Q: The target is a Sel1 repeat family protein from Acinetobacter.

Target sequence: MIQNDLAAMLTKGIGTDKNPEKVLFWLNKAAEQNFPEAQYNLANAYRDGVVVQKNEEKALELYLKSAEQNLPEAQSNAAYIYANTYNDLEKEKFWFTKSYENGNAAAGEALKELNELSSN

Starting binder: DAEKKRERRQAFLFRLFELLDLAEENGVDLSMKELIRLAQALRSGKPPPEFDEDLREFVKAFAAEVDDDDEDIDEKILAALTEFVKKLIERKQ

Here is the predicted structure of the unmutated complex.
């Protein structure tokens, strides 16, 4: 059952049959070359414990490398970690703002909620 | 559309993985670093100085046929990378 869920996750983003460990191998190599989409996908693997043991600190490190390159999905995911794990409102707002500016409309809703809390 | 843009970036990444798998299956020694450096050179139209003459000409020929604002530039880069990998495989045979 767990093996089927992992395979389904990987094949949804890929048009061919891929070995999950091989995909992770190439993701690591691409992340080392500072490819922001690879850093983002590798961060997701660490956040969720897919093929690797869950490690939120590693996930944040990778999200930040990708976020500094203006990938909006990584910026939002970094903001979520700062909000939920670190209770760091300043960094949460900073990264959601960057994500919204880079085209992630969902980050705008997060910012609206933050502003509403400030008003109260 | 932000979702379509994300899907295109992810498809590009996994196509690079497919090319590296193809090279490995055919005994071609091609690294992720080498492939990414070529992809970057194709996108910028500026081959780095360490590229040999054949690679420099390959990049310049691509740049001469593709505009900076080409909406299909990622597809054209992938096609060029595919031809590059196929050429390496042919030399192994």
């Amino acid at each position: 059952m767990i093996q089927n869920d992992l395979a389904a996750m990987l094949t949804k983003g890929i048009g061919t049959d891929k070995n999950p460990e091989k995909v992770l191998f190439w993701l690591n190599k691409a992340a080392e070359q500072n490819f922001p989409e690879a850093q983002y996908n590798l961060a997701n693997a660490y956040r969720d414990g897919v093929v690797v043991q869950k490690n939120e600190e590693k996930a944040l490190e990778l999200y930040l490398k990708s976020a500094e390159q203006n990938l909006p999905e990584a910026q939002s995911n970094a903001a979520y970690i700062y909000a939920n794990t670190y209770n760091d409102l300043e960094k949460e707002k900073f990264w959601f703002t960057k994500s919204y500016e880079n085209g992630n409309a969902a980050a705008g809703e997060a910012l609206k909620e933050l502003n509403e809390l400030s008003s109260n | 559309d932000a979702e379509k843009k994300r899907e295109r970036r992810q498809a590009f990444l996994f196509r690079l993985f497919e090319l590296l798998d193809l090279a490995e299956e055919n005994g071609v020694d091609l690294s992720m670093k080498e492939l990414i450096r070529l992809a970057q050179a194709l996108r910028s139209g500026k081959p780095p100085p360490e590229f040999d003459e054949d690679l420099r000409e390959f990049v310049k020929a691509f740049a001469a046929e593709v505009d900076d604002d080409d909406e299909d530039i990622d597809e054209k880069i992938l096609a060029a990378l595919t031809e590059f990998v196929k050429k390496l495989i042919e030399r192994k045979q």

A: All structures and outcomes here are computed predictions, not measurements.

Q: True or false: changing the binder by R9D, E18R, D21E and K33Y alters binding very little.

A: False; predicted binding deteriorates sharply. Originally, R9 on helix 1 forms salt bridges with the target's E37 and E73. Binder D21 bonds to target K18 and W26, E18 grazes target K18, and K33 rests on target Q33. The variant cannot be placed reliably. Aspartate facing acidic residues is a plausible cause, though not isolated. The starting design remains the template for the next step.

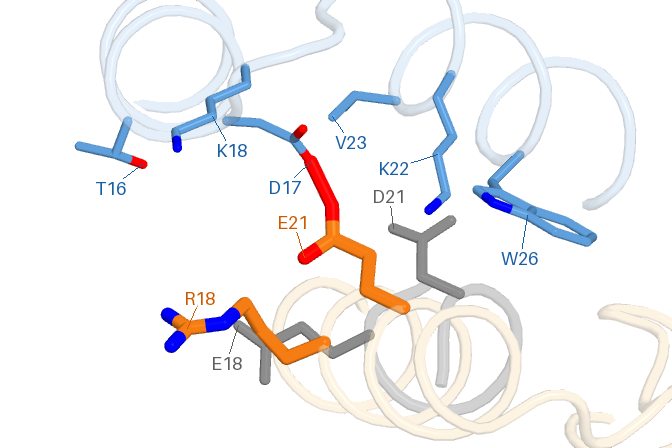
D21E and E18R near target K18, K22 and W26, with old side chains gray, new ones orange and target residues blue. Dashes in these pictures mark polar contacts in a single prediction; the text counts only contacts that most of the models share.

Q: What does A2Y do to the binder's affinity?

A: It raises predicted affinity greatly. Alanine, at the start of helix 1, hardly reaches the target. Tyrosine lies against target P72, G103 and N104 and hydrogen-bonds to E73, apparently covering unused surface. A2Y joins the template.

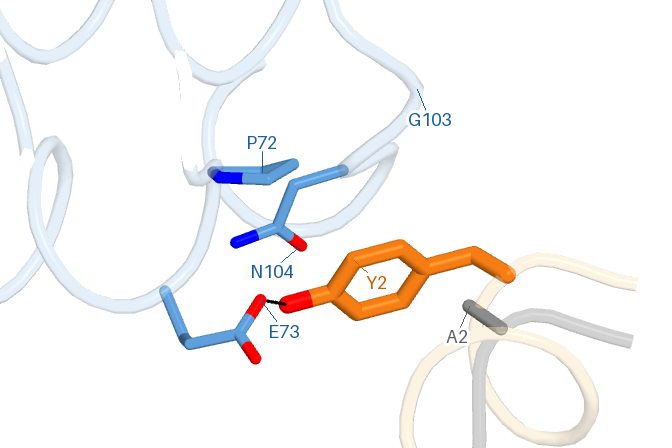
A2Y beside target P72, E73, G103 and N104.

Q: Would F14Y with L20M disrupt binding?

A: No, the pair enhances modelled binding. The ring at 14 moves from target M9 and V23 to I14, while methionine, like leucine, leans on target W26. Binder Q10 loses contact with target M9. These contacts don't clearly explain the gain. Both changes carry forward.

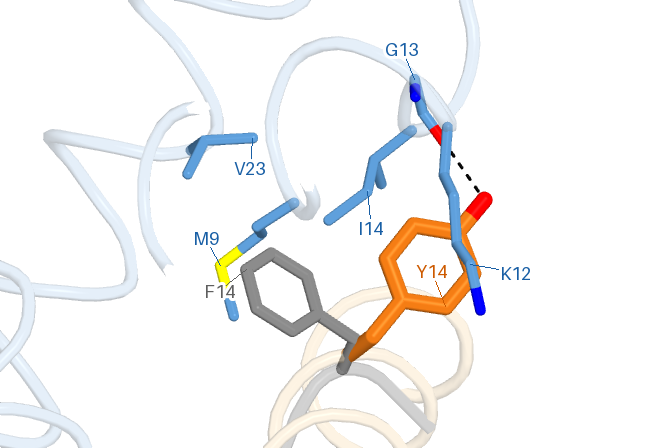
F14Y among target M9, I14 and V23.

Q: True or false: compared with the template, Y2F changes binding very little.

A: True, as predicted here. Phenylalanine gives up the hydrogen bond to target E73 but still covers P72, G103 and N104. It and binder R6 gain contact with target I2, while Y14 leaves target I14. The ring seems to matter more than the hydroxyl. The template keeps Y2.

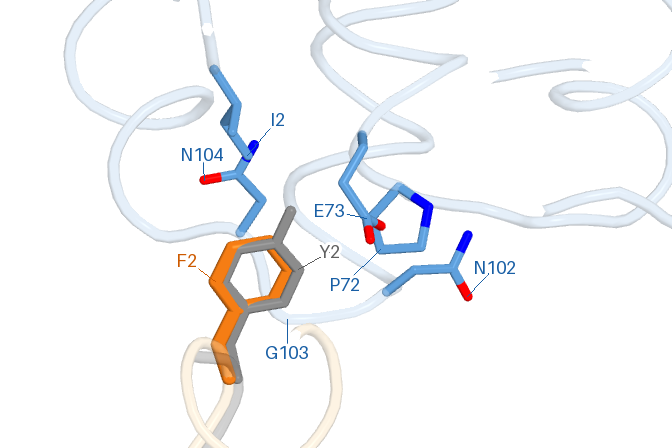
Y2F beside target I2, P72, E73 and N104.

Q: What do R15G, L16M, F17I and E18G do to affinity?

A: They raise predicted affinity. On helix 1, M16 settles against target F35, which leucine only brushes, and I17 keeps phenylalanine's contacts with target W26 and L27. Neither glycine engages the target. Elsewhere, binder R6 gains a hydrogen bond to target Y40, L13 reaches target L27, and E24 meets target W26. A closer hydrophobic fit may help, but no single change can claim it. All four enter the template.

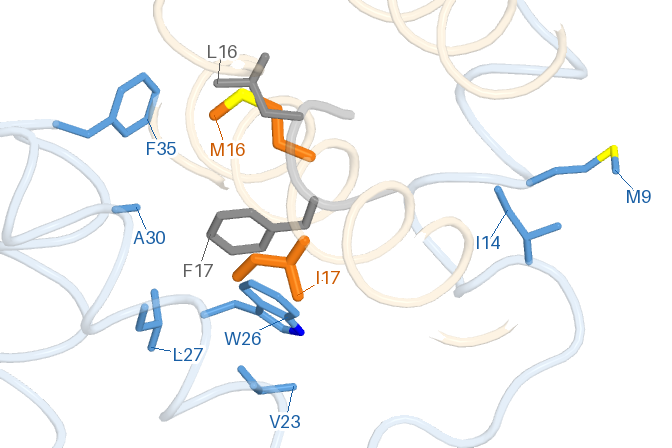
F17I and L16M near target W26, L27 and F35.

Q: Would F12L disrupt binding?

A: No, predicted binding looks undisturbed. F12 touches target F35, and leucine loses that contact. It seems dispensable, perhaps because binder L13 and M16 also cover that ring. The template keeps F12.

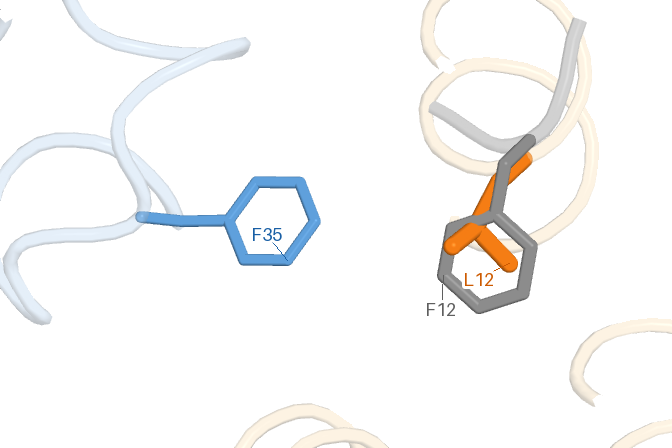
F12L beside target F35.

Q: True or false: K86E makes little difference to binding.

A: True, in the prediction. Neither side chain at this helix 4 position has a lasting target contact, which probably explains why reversing the charge is tolerated. The change is not kept.

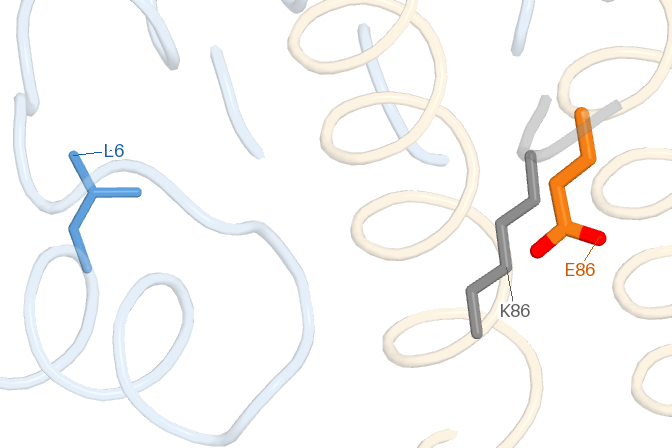
K86E with target L6.

Q: What do R9V, L13K, L19N and K86M do to affinity?

A: They lower predicted affinity severely, leaving no trustworthy pose. Valine cannot replace R9's salt bridges, and lysine brings a charge to where L13 nestles among target L27, F35, E37, A38 and N41. Either could be costly. Binder L19 and K86 lack regular target contacts, though indirect effects remain possible. The template stands.

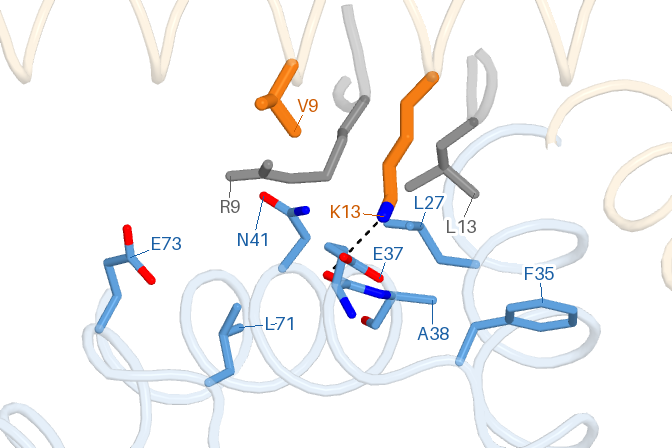
L13K and R9V near target L27, F35, E37 and E73.

Q: Would R9N with F12M disrupt binding?

A: Yes, modelled binding weakens. Asparagine hydrogen-bonds to target E37 but loses arginine's salt bridges and its contact with target L71. M12 lets go of target F35. Target E73 trades its hydrogen bond with binder Y2 for packing and gains a salt bridge with binder R6. Since F12L is tolerated, R9N is the likelier cause. Neither is kept.

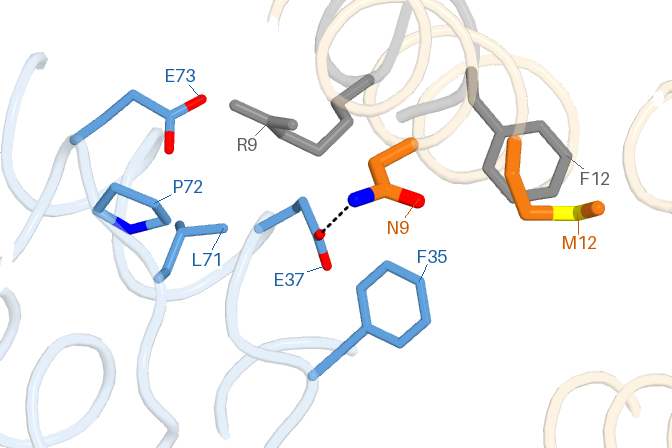
R9N and F12M near target F35, E37, L71 and E73.

Q: True or false: Q10E, D21A, M32R and K76Q together change binding very little.

A: False; predicted binding deteriorates badly, with no dependable placement. In the template, Q10 hydrogen-bonds to target N41, D21 pairs with target K22, and M32 on helix 2 lies against target W26, K29 and A30. Binder K76 has no stable target contact. Losing a salt bridge or putting arginine near a target lysine could hurt, but this step cannot separate them. The template is unchanged.

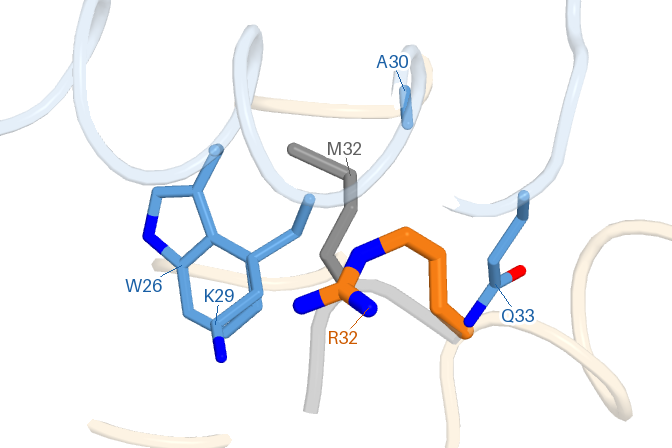
M32R near target W26, K29, A30 and Q33.

Q: What do Q10Y and T82M do to affinity?

A: They lower computed affinity. Tyrosine only skims target N41, losing glutamine's hydrogen bond, and M82 on helix 4 scarcely reaches target M9. The bonds from binder Y2 to target E73 and from R6 to target Y40 also vanish, so the bulky ring may unsettle this end of helix 1. Both changes are dropped.

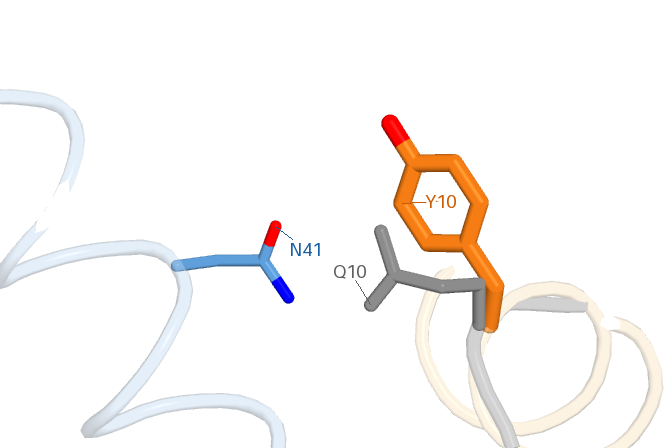
Q10Y beside target N41.

Q: Would R9L alone disrupt binding?

A: Yes, predicted binding is heavily disrupted. Leucine still touches target E37, but loses L71 and the salt bridges to E37 and E73. The pose shifts: binder R6 swaps its bond to target Y40 for a salt bridge with E73, and binder I36 leaves target F35. This step isolates position 9 and suggests that the acidic patch needs arginine's charge and reach. R9 stays.

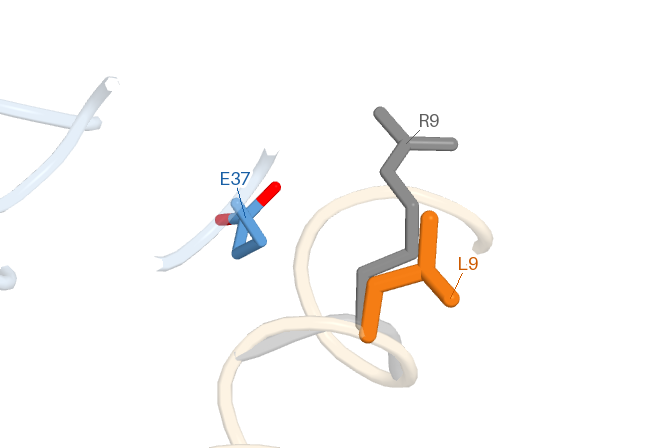
R9L near target E37, with the old binder laid onto the new pose.

Q: True or false: R6F with I17F leaves binding much the same.

A: False; modelled binding deteriorates. F6 contacts target I2, Y40 and E73 but cannot make arginine's hydrogen bond to Y40. F17 adds target V23 to W26 and L27, while binder L13 loses target L27. The added packing apparently fails to offset these losses, though either change could be responsible. The template keeps R6 and I17.

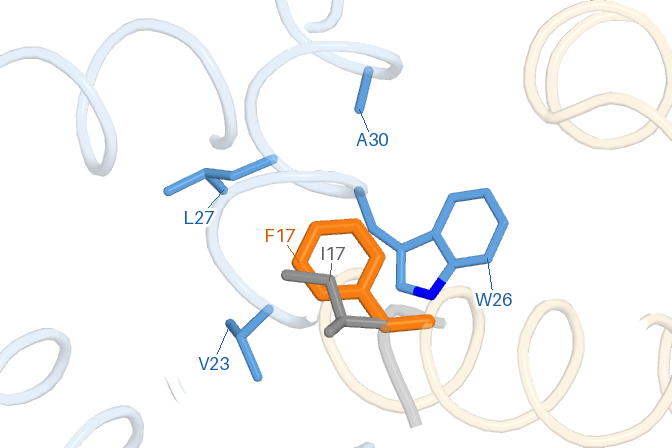
I17F among target V23, W26, L27 and A30.

Q: What do I17T and M20A do to affinity?

A: Predicted affinity falls steeply, and no reliable pose emerges. In the template, I17 covers target W26 and L27, and M20 also rests on that tryptophan. A smaller, polar threonine and a short alanine probably leave this hydrophobic patch poorly covered. Neither carries forward.

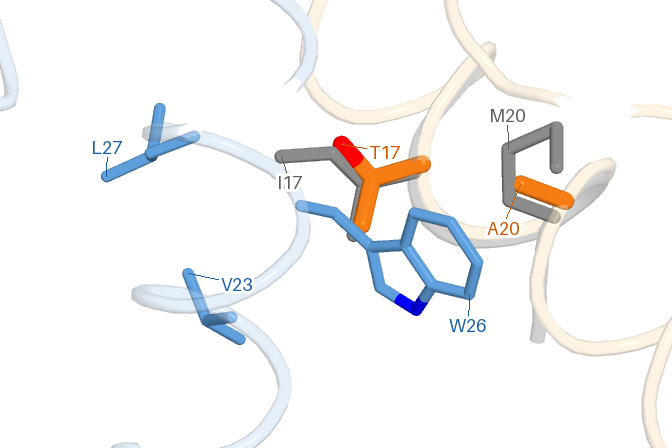
I17T and M20A near target W26 and L27, with the variant laid onto the earlier design's pose.

Q: Would E75T disrupt binding?

A: No, computed binding looks undisturbed. Neither glutamate nor threonine holds a target contact from this spot on helix 4, so there seems little to gain or lose. The template keeps E75.

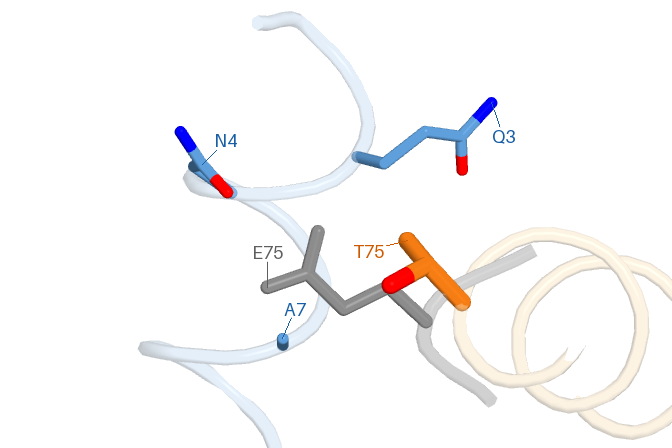
E75T with target Q3, N4 and A7.

Q: True or false: L13F changes binding very little.

A: False; predicted binding deteriorates greatly. Phenylalanine meets the same target residues as leucine: L27, F35, E37, A38 and N41. However, binder R6 loses its bond to target Y40, and I17 loses target L27. The larger ring may overfill the site and pry other contacts loose. L13 stays.

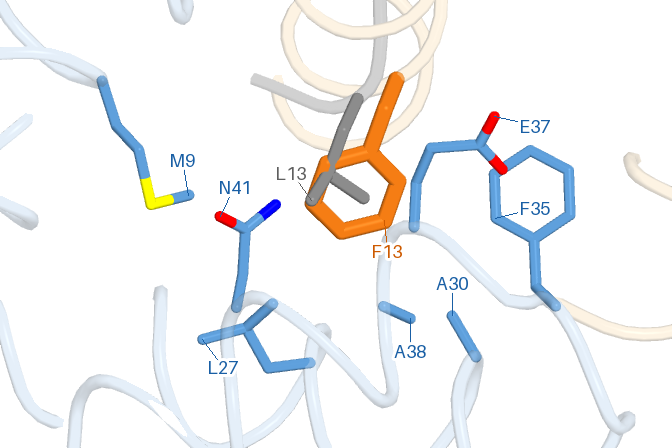
L13F among target L27, F35, E37, A38 and N41.

Q: What do Y14E, M16Y, D21K and M32L do to affinity?

A: They lower expected affinity drastically, and the pose becomes uncertain. In the current template, Y14 touches target V23, M16 meets target F35, D21 pairs with target K22, and M32 covers target W26, K29 and A30. Lysine facing lysine may repel, and glutamate suits a valine neighbor poorly, but no cause is isolated. None is kept.

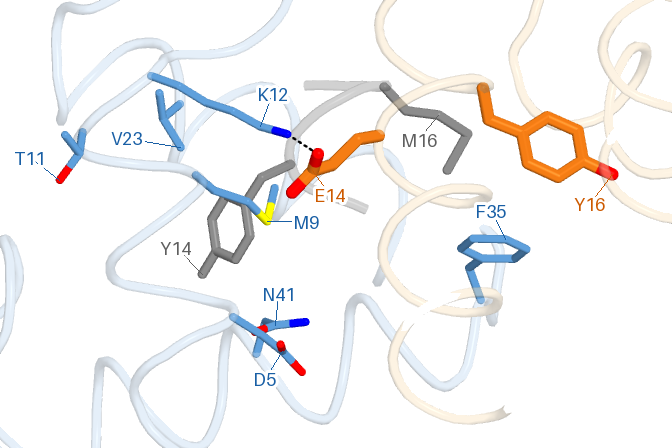
Y14E and M16Y near target M9, V23 and F35.

Q: Which design is best overall?

A: The template carrying A2Y, F14Y, R15G, L16M, F17I, E18G and L20M. It is predicted to bind far better than the start, with a confidently modelled interface.

Final binder: DYEKKRERRQAFLYGMIGLMDLAEENGVDLSMKELIRLAQALRSGKPPPEFDEDLREFVKAFAAEVDDDDEDIDEKILAALTEFVKKLIERKQ

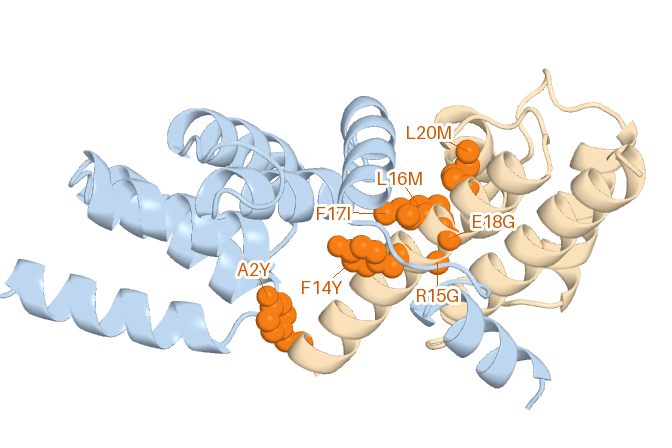
The final complex, with the target pale blue, the binder pale orange and side chains that differ from the start as orange spheres.

Q: What does this target want from a binder?

A: The predictions favor an interface carried mainly by helix 1. The clearest evidence supports an aromatic ring at 2 against target P72, G103 and N104, arginine at 9 for target E37 and E73, and leucine rather than a bulkier ring at 13.

Combined changes suggest, less firmly, hydrogen-bonding side chains at 6 and 10 for target Y40 and N41, and hydrophobic M16, I17 and M20 over target F35, L27 and W26. In the final model, binder D21 and E24 pair with target K22, while M32, K33 and I36 on helix 2 add packing around target A30 and Q33.

The predictions disfavor replacing R9 or enlarging L13, and probably also shrinking the hydrophobic side chains or putting charges among them. The single changes at binder positions 12, 75 and 86 offer no meaningful predicted gain.